The target is a cupin from Pseudomonadota.

Target sequence: MHEGLPTATASPTCRVLRASDPALAEQGVFYASGISAQTTGATGLSLHRVTIPPGGLARPHLHAAHETAIYALTGTSKVWYGAALEHHEVVAAGDFLYIPAGMPHQPYNDGAEPAVVLVARTDPNTQESVVLLPELDHLHG

Starting nanobody, numbered sequentially along the chain: EVQLVESGGGLVQTGDSLRLSCAASGSGFSKLDSAWFRQAPGKQRELVARVSTSGSTEYADFAKVRFTISRDTAKQTVYLQMSSLRPEDTAVYYCAVEFPVWQYWGQGTQVTVSS

Folding the sequences together gives this model.
Amino acid sequence: MHEGLPTATASPTCRVLRASDPALAEQGVFYASGISAQTTGATGLSLHRVTIPPGGLARPHLHAAHETAIYALTGTSKVWYGAALEHHEVVAAGDFLYIPAGMPHQPYNDGAEPAVVLVARTDPNTQESVVLLPELDHLHG
Amino acid sequence: EVQLVESGGGLVQTGDSLRLSCAASGSGFSKLDSAWFRQAPGKQRELVARVSTSGSTEYADFAKVRFTISRDTAKQTVYLQMSSLRPEDTAVYYCAVEFPVWQYWGQGTQVTVSS
């Protein structure tokens, strides 16, 4: 009769999240989780595919401690940014957008076609580390 | 692609009840929070009620007693049951779906409450 030794903890390994996985197919049209702590055990980053339909509008927000990098796959989206959302940019397919930690921004799509982007963030969580800025809600819509 | 179509609005009298419906098309409705907002002429759009994917609800103060939000995931439909309607409830009512920061709005349905 032998008392068990502690078992080794699992080591991180490479994971492929398949586009055909029903869990990914069941996510909403706005947000499809890809790489995160919840999906792969990531500790320092996340990567999501976001589809912004025609008329899609985010509320003004920021991420206090995390940087965001965006690559536009298809379509065109737009973003207001700055302390009073005073700056504006257009993000077309093939463009990159960097958003520093703490930067107020409000992305949207006022075009007729969907805009699809990849969103990488230095936050590994599937739920966004969002700080809403309701005092800015009225500025652009 | 998502589309939201509100219905059930109209002209009613003070004290009446009215049920608004919002049909969503597209996949993924079950993963989105749902809400109703309203906008009276000359005023900012305001929340009426919200229901999360888990069934948790939130109501504006004016709506807590008189209005009930509900949803039928199988039909991809969200409802607003309004009772004891007052003239100040006159507004365009908008259906919305939400995912953390993202909001997408329907075209709205007019509700007019006569005295």
């Amino acid at each position: 009769m032998h008392e068990g030794l502690p078992t080794a903890t699992a080591s991180p390994t490479c994971r492929v999240l398949r586009a055909s996985d029903p869990a990914l197919a069941e996510q909403g049209v706005f947000y499809a989780s890809g790489i995160s702590a919840q999906t792969t055990g990531a500790t320092g980053l996340s990567l999501h595919r976001v589809t912004i339909p025609p008329g899609g509008l985010a509320r003004p927000h920021l991420h206090a401690a995390h940087e965001t990098a965006i690559y536009a796959l298809t379509g065109t989206s737009k973003v207001w940014y700055g302390a009073a959302l005073e700056h504006h940019e257009v993000v077309a397919a093939g463009d990159f957008l960097y958003i520093p930690a703490g930067m107020p921004h409000q992305p949207y799509n006022d075009g007729a076609e969907p805009a699809v982007v990849l969103v990488a963030r230095t936050d590994p969580n599937t739920q966004e580390s969002v700080v809403l800025l309701p005092e800015l809600d009225h500025l652009h819509g | 692609e998502v589309q939201l179509v509100e219905s059930g609005g109209g002209l009613v009298q003070t004290g009446d009840s009215l049920r608004l419906s919002c049909a969503a098309s597209g996949s993924g409705f079950s993963k989105l929070d749902s809400a109703w907002f309203r906008q009276a002429p000359g005023k900012q759009r305001e929340l009426v009620a919200r229901v999360s994917t888990s069934g948790s609800t939130e109501y504006a103060d004016f709506a807590k007693v008189r209005f009930t939000i509900s949803r039928d995931t199988a039909k991809q439909t969200v409802y607003l049951q309004m009772s004891s309607l007052r003239p100040e409830d006159t507004a365009v009512y908008y259906c919305a779906v939400e995912f953390p920061v993202w909001q997408y709005w329907g075209q709205g349905t007019q509700v007019t409450v006569s005295s």

All structures and binding outcomes here come from computation, and none has been measured.

## Mutant 1: S34N/Y104L

S34N/Y104L outperforms the starting nanobody in silico. In CDR3, Y104 lies against target F30 and P53, whereas the smaller leucine sits against target P53 and G55, a patch that may suit a compact hydrophobic group. Binder position 34 makes no lasting target contact with either side chain, and binder K31 leaves target E26. Neither swap is tested alone, and both enter the parent sequence, the best design so far.

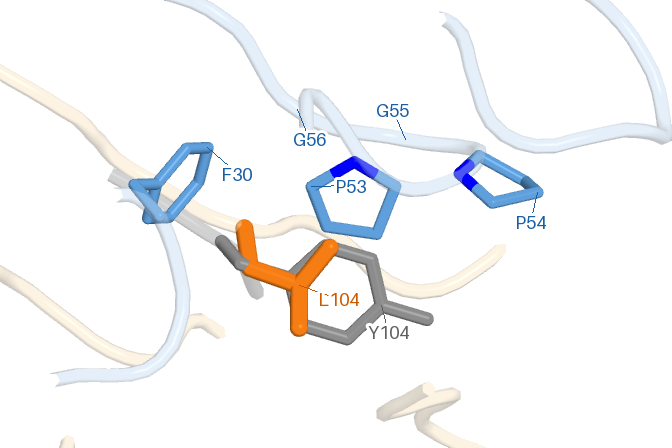
Y104L near target F30, P53 and G55, with the old side chain gray, the new one orange and target residues blue. In every panel, a dashed line is a polar contact in that particular model; a bond that most other predictions lack is treated as absent in the text.

## Mutant 2: E98S/V101I

With E98S/V101I, the nanobody underperforms the parent sequence in silico. Serine gives up the salt bridge between binder E98 and target R59. Isoleucine does what valine did, touching target A58, H61 and V130 and keeping a backbone hydrogen bond with R59. The lost charge pair is a plausible cost with no visible compensation, and both swaps are dropped.

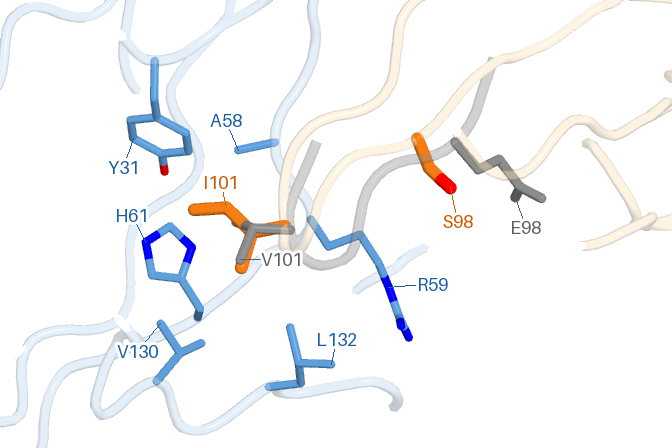
V101I and E98S near target A58, R59, H61 and V130.

## Mutant 3: F99Y/Q103D

F99Y/Q103D underperforms in silico and is set aside. Binder Y99 reaches target Y31 as well as F30. Binder D103 keeps glutamine's backbone hydrogen bond with target L57 and replaces its packing against R59 with a salt bridge. These apparent gains do not explain the result, although stripping water from a charged group can cost more than a salt bridge repays.

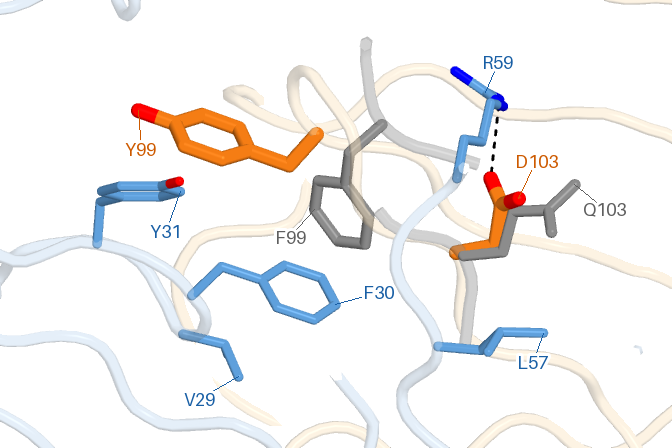
Q103D and F99Y beside target F30, Y31, L57 and R59.

## Mutant 4: P100I/L104Y

In silico, P100I/L104Y is about level with the parent sequence. Binder P100 only grazes target R59, while isoleucine finds a hydrophobic partner in target V130. Restoring tyrosine at binder 104 exchanges target P53 for F30 and keeps G55. The swaps may each matter little or may offset each other, and the parent sequence stands.

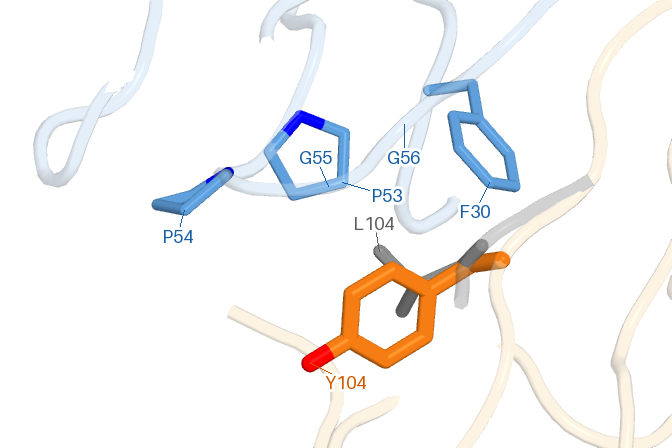
L104Y among target F30, P53 and G55.

## Mutant 5: E98Q/L104I

E98Q/L104I underperforms by a wide margin in silico and is discarded. The mutant cannot be placed reliably on the target, so its contacts are unknown. Glutamine lacks the charge that pairs binder E98 with target R59, and isoleucine branches closer to the backbone than the leucine beside target P53 and G55. Either change could contribute.

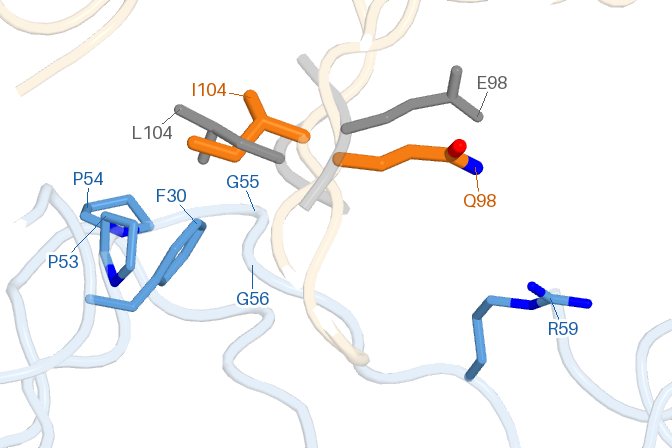
L104I and E98Q with target P53, G55 and R59.

## Mutant 6: F99K/Q103N

The parent sequence stays, as F99K/Q103N underperforms it in silico. Lysine still touches target F30, but with a flexible chain in place of an aromatic ring. The shorter asparagine keeps the backbone bond to target L57 and no longer rests against R59. Binder K31 regains target E26, while binder L104 loses target P53. Looser packing along CDR3 may account for the decline.

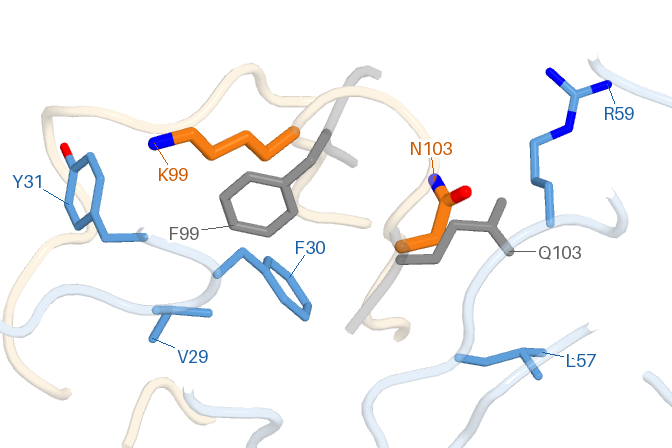
Q103N and F99K near target F30, L57 and R59.

## Mutant 7: P100L/L104Y

P100L/L104Y roughly ties with the parent sequence in silico and is not adopted. Binder L100 meets target Y31, and its backbone forms a hydrogen bond to target R59, which proline only brushes. Binder Y104 again lies against target F30 and G55 instead of P53 and G55. As in mutant 4, extra contact at position 100 brings no net gain alongside this tyrosine.

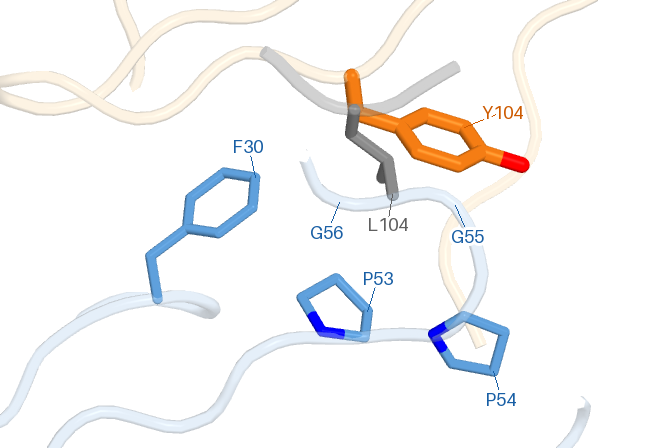
L104Y beside target F30, P53 and G55.

## Mutant 8: L32F/E98Y/F99D/L104E

L32F/E98Y/F99D/L104E underperforms heavily in silico and is rejected. No trustworthy binding arrangement emerges, so we can reason only from the old contacts. Acids replace the binder's hydrophobic groups at target F30 and at P53 and G55, tyrosine removes the charge facing target R59, and a bulkier ring replaces binder L32, which skims target V29. Charge against nonpolar surface is a plausible problem, but the swaps cannot be separated.

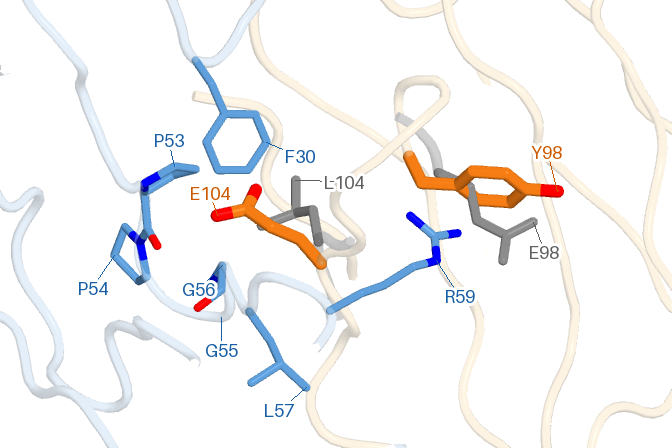
L104E and E98Y, laid onto the earlier design's pose, near target P53, G55 and R59.

## Mutant 9: E98F/F99L/P100K/L104F

E98F/F99L/P100K/L104F also underperforms in silico, leaving the parent sequence unchanged. Binder L99 still meets target F30, and binder F104 still meets target P53 and G55. Binder K100 reaches target Y31 and Q127 and hydrogen-bonds to the backbone of T126, while binder Q103 adds packing with target L57. Binder F98, however, has no stable partner, and losing the salt bridge to target R59 may outweigh these additions.

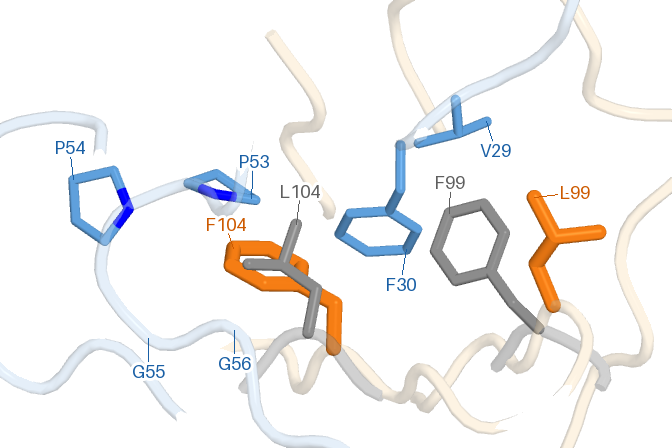
L104F and F99L near target F30, P53 and G55.

## Mutant 10: F99T/P100K

F99T/P100K outperforms the parent sequence in silico, and both swaps are carried forward. Threonine retains contact with target F30, and the backbone at both binder positions now hydrogen-bonds to target R59, although binder V101 loses target H61. Replacing proline relaxes a backbone constraint, which may help the loop settle against the arginine. Proline's removal brings no net gain in mutants 4, 7 and 9, so the combination probably matters.

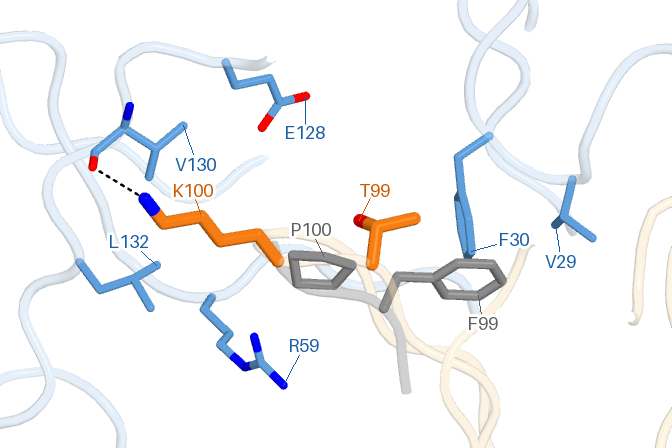
F99T and P100K with target F30, R59 and V130.

## Mutant 11: E98A/L104F

Against the new parent sequence, E98A/L104F underperforms in silico and is dropped. Alanine cannot form the salt bridge to target R59, and binder K100 loses its backbone bond to that residue. Binder F104 keeps target P53 but not G55, and binder L32 leaves target F30. New contacts from binder K100, W102 and W105 to target L132, Y31 and L57, respectively, apparently fail to compensate.

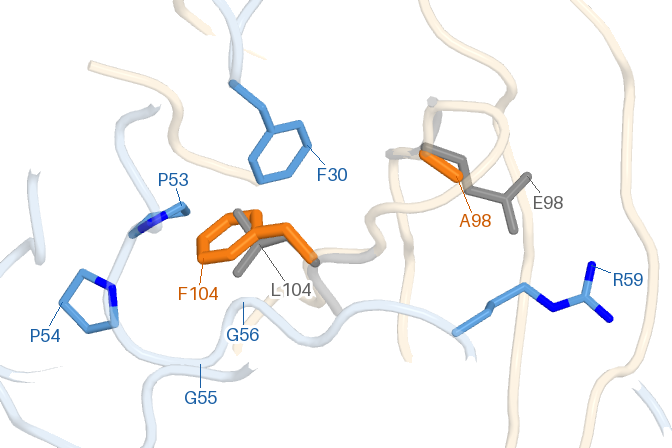
L104F and E98A near target P53, G55 and R59.

## Mutant 12: S52T/V97F/E98S/V101I

S52T/V97F/E98S/V101I outperforms in silico and becomes the parent sequence. Binder positions 52 and 97 make no persistent target contact before or after. Binder I101 keeps valine's contacts with target A58, R59 and V130 and adds E128. Target R59 loses the E98 salt bridge and the K100 backbone bond, but is also relieved of the nearby positive charge of binder R50.

Elsewhere, binder V2 leaves target V29, binder G28 forms a backbone hydrogen bond with that valine, and framework Q3 meets target P53 and P54. Since E98S/V101I underperforms in mutant 2, context matters: the swaps at 52 and 97, or the inherited T99 and K100, may seat the nanobody so that the salt bridge is dispensable.

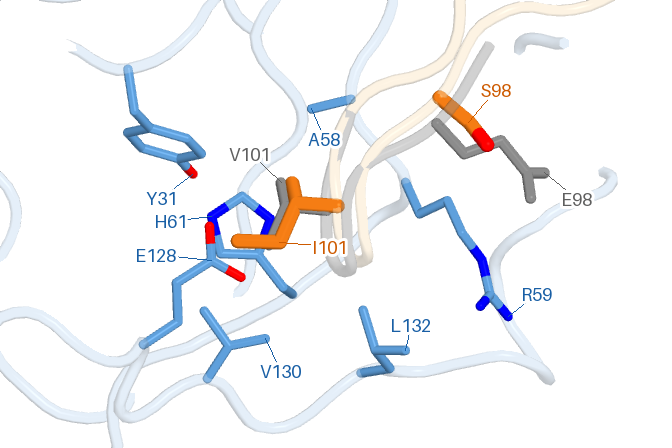
V101I and E98S among target A58, R59, E128 and V130.

## Mutant 13: L32N/W102F

L32N/W102F sharply underperforms in silico and is not kept. Binder W102 nestles in a largely hydrophobic pocket of target F30, V50, I52, G56, L57, A58 and P107. Phenylalanine gains Y31 but loses G56, L57 and P107, suggesting that it underfills the space. Binder position 32 shifts from target F30 to V29, and the binder's Q3 and G28 contacts disappear. New contacts from binder V2, F97 and T99 do not rescue the mutant.

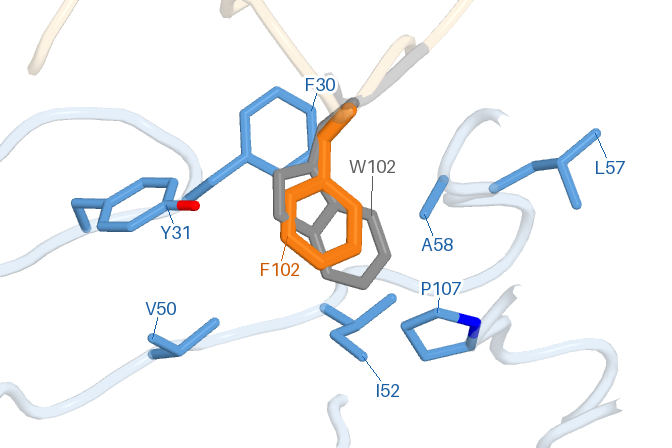
W102F surrounded by target F30, V50, I52, L57 and P107.

## Mutant 14: F29N/T99R

In silico, F29N/T99R underperforms, so the parent sequence holds. Binder F29 in CDR1 rests against target V29 and P53, whereas the smaller, polar asparagine only skims target Q27, G28 and V29. Arginine contacts target F30 and Y31, where threonine now just grazes F30. Binder Q3 loses the target prolines, and binder K100 loses target L132. The missing ring may have helped hold this edge of the interface together.

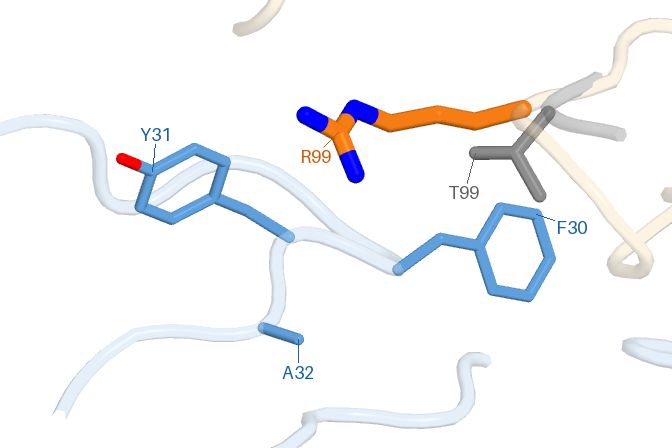
T99R beside target F30, Y31 and A32.

## Mutant 15: F29G/K31A/W102F/Q103M

F29G/K31A/W102F/Q103M falls far behind, underperforming the parent sequence in silico, and is discarded. In CDR1, glycine loses target P53 and scarcely reaches V29, while alanine gives up target E26. Binder M103 preserves glutamine's interactions and adds packing with target L57. Binder F102 again misses target G56, L57 and P107, and the binder's Q3 and G28 contacts vanish. The parallel with mutant 13 implicates W102F, though it is never tested alone.

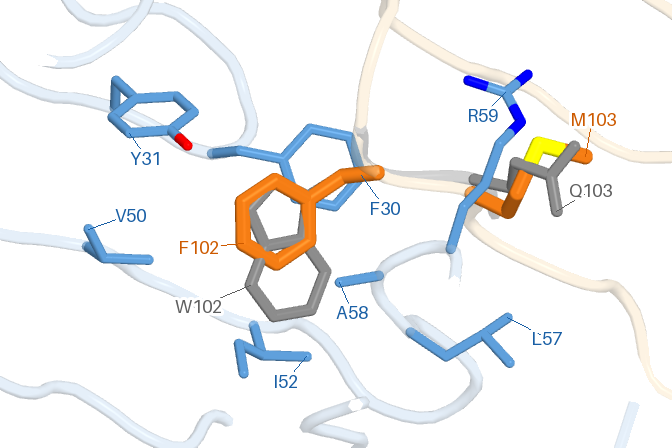
W102F and Q103M near target F30, I52, L57 and R59.

## Mutant 16: I101L/L104I

Although it only moves side-chain branches, I101L/L104I underperforms greatly in silico and is dropped. Binder L101 trades target E128 for H61, and binder I104 trades target G55 for F30. Binder W105 gains a backbone bond with target G55, but binder W102 loses target G56, L32 loses target F30, and G28 loses its bond to target V29. Shape appears to matter beyond hydrophobicity, and L104I also occurs in the steep decline of mutant 5.

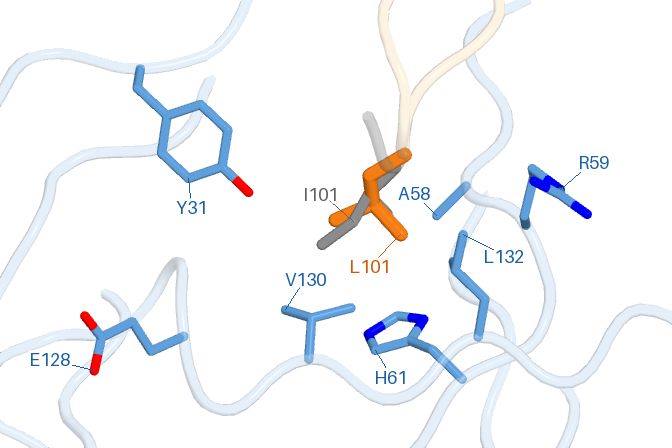
I101L with target A58, H61, E128 and V130.

## Mutant 17: K100M/Q103W

K100M/Q103W underperforms markedly in silico and is not adopted. Binder K100 lies against target L132, whereas methionine makes only glancing contact there and with R59 and V130. Tryptophan keeps glutamine's interactions with target L57 and R59. Binder E1, V2 and W105 pick up contacts, but those of binder Q3 and G28 are lost. The bulky ring may shift the nanobody's seating, though the local contacts hardly explain so large a drop.

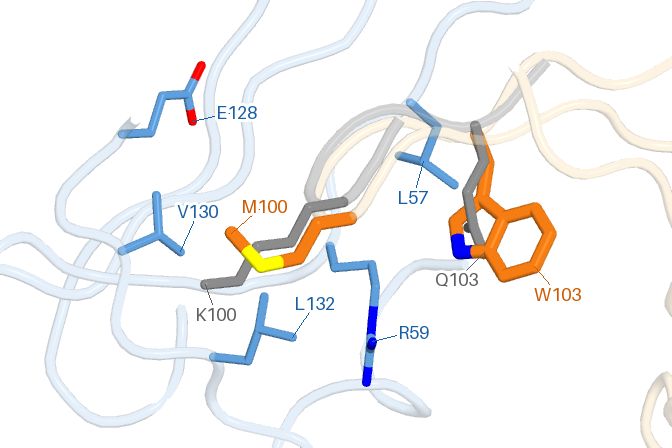
Q103W and K100M near target L57, R59, V130 and L132.

## What the predictions favor

The best design overall is mutant 12, carrying S34N/S52T/V97F/E98S/F99T/P100K/V101I/Y104L. It outperforms the starting nanobody by a wide margin in silico, and its predicted interface is moderately confident.

Final sequence: EVQLVESGGGLVQTGDSLRLSCAASGSGFSKLDNAWFRQAPGKQRELVARVTTSGSTEYADFAKVRFTISRDTAKQTVYLQMSSLRPEDTAVYYCAFSTKIWQLWGQGTQVTVSS

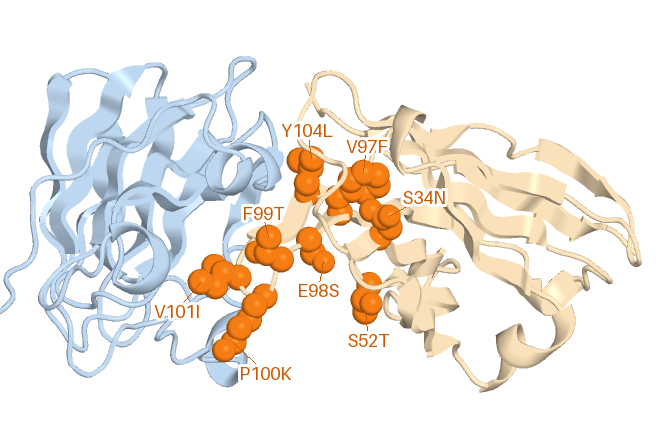
The final complex, with the target pale blue, the binder pale orange and side chains that differ from the start as orange spheres.

The predictions favor a CDR3 anchored by tryptophan at 102, in the target pocket around F30, V50, I52 and P107. On either side, binder 101 and 103 form backbone hydrogen bonds with target R59 and L57. The favored side chains are a branched isoleucine or valine at 101, glutamine at 103, and leucine at 104 against target P53 and G55. Binder T99 and K100 do well as a pair. An acid at binder 98 seems useful opposite target R59 in the earlier designs, but the best design does without it.

Outside CDR3, the predictions favor hydrophobic F29 and L32 in the binder, against target V29, P53 and F30, with binder K31 beside target E26. Binder Q3 at the target prolines and the backbone bond from binder G28 to target V29 also appear worth preserving.

Because the swaps come in groups, what to avoid is an inference: a smaller ring at binder 102, isoleucine at 104, loss of the ring at 29, acids facing nonpolar patches, and added contacts that displace those already holding the nanobody in place.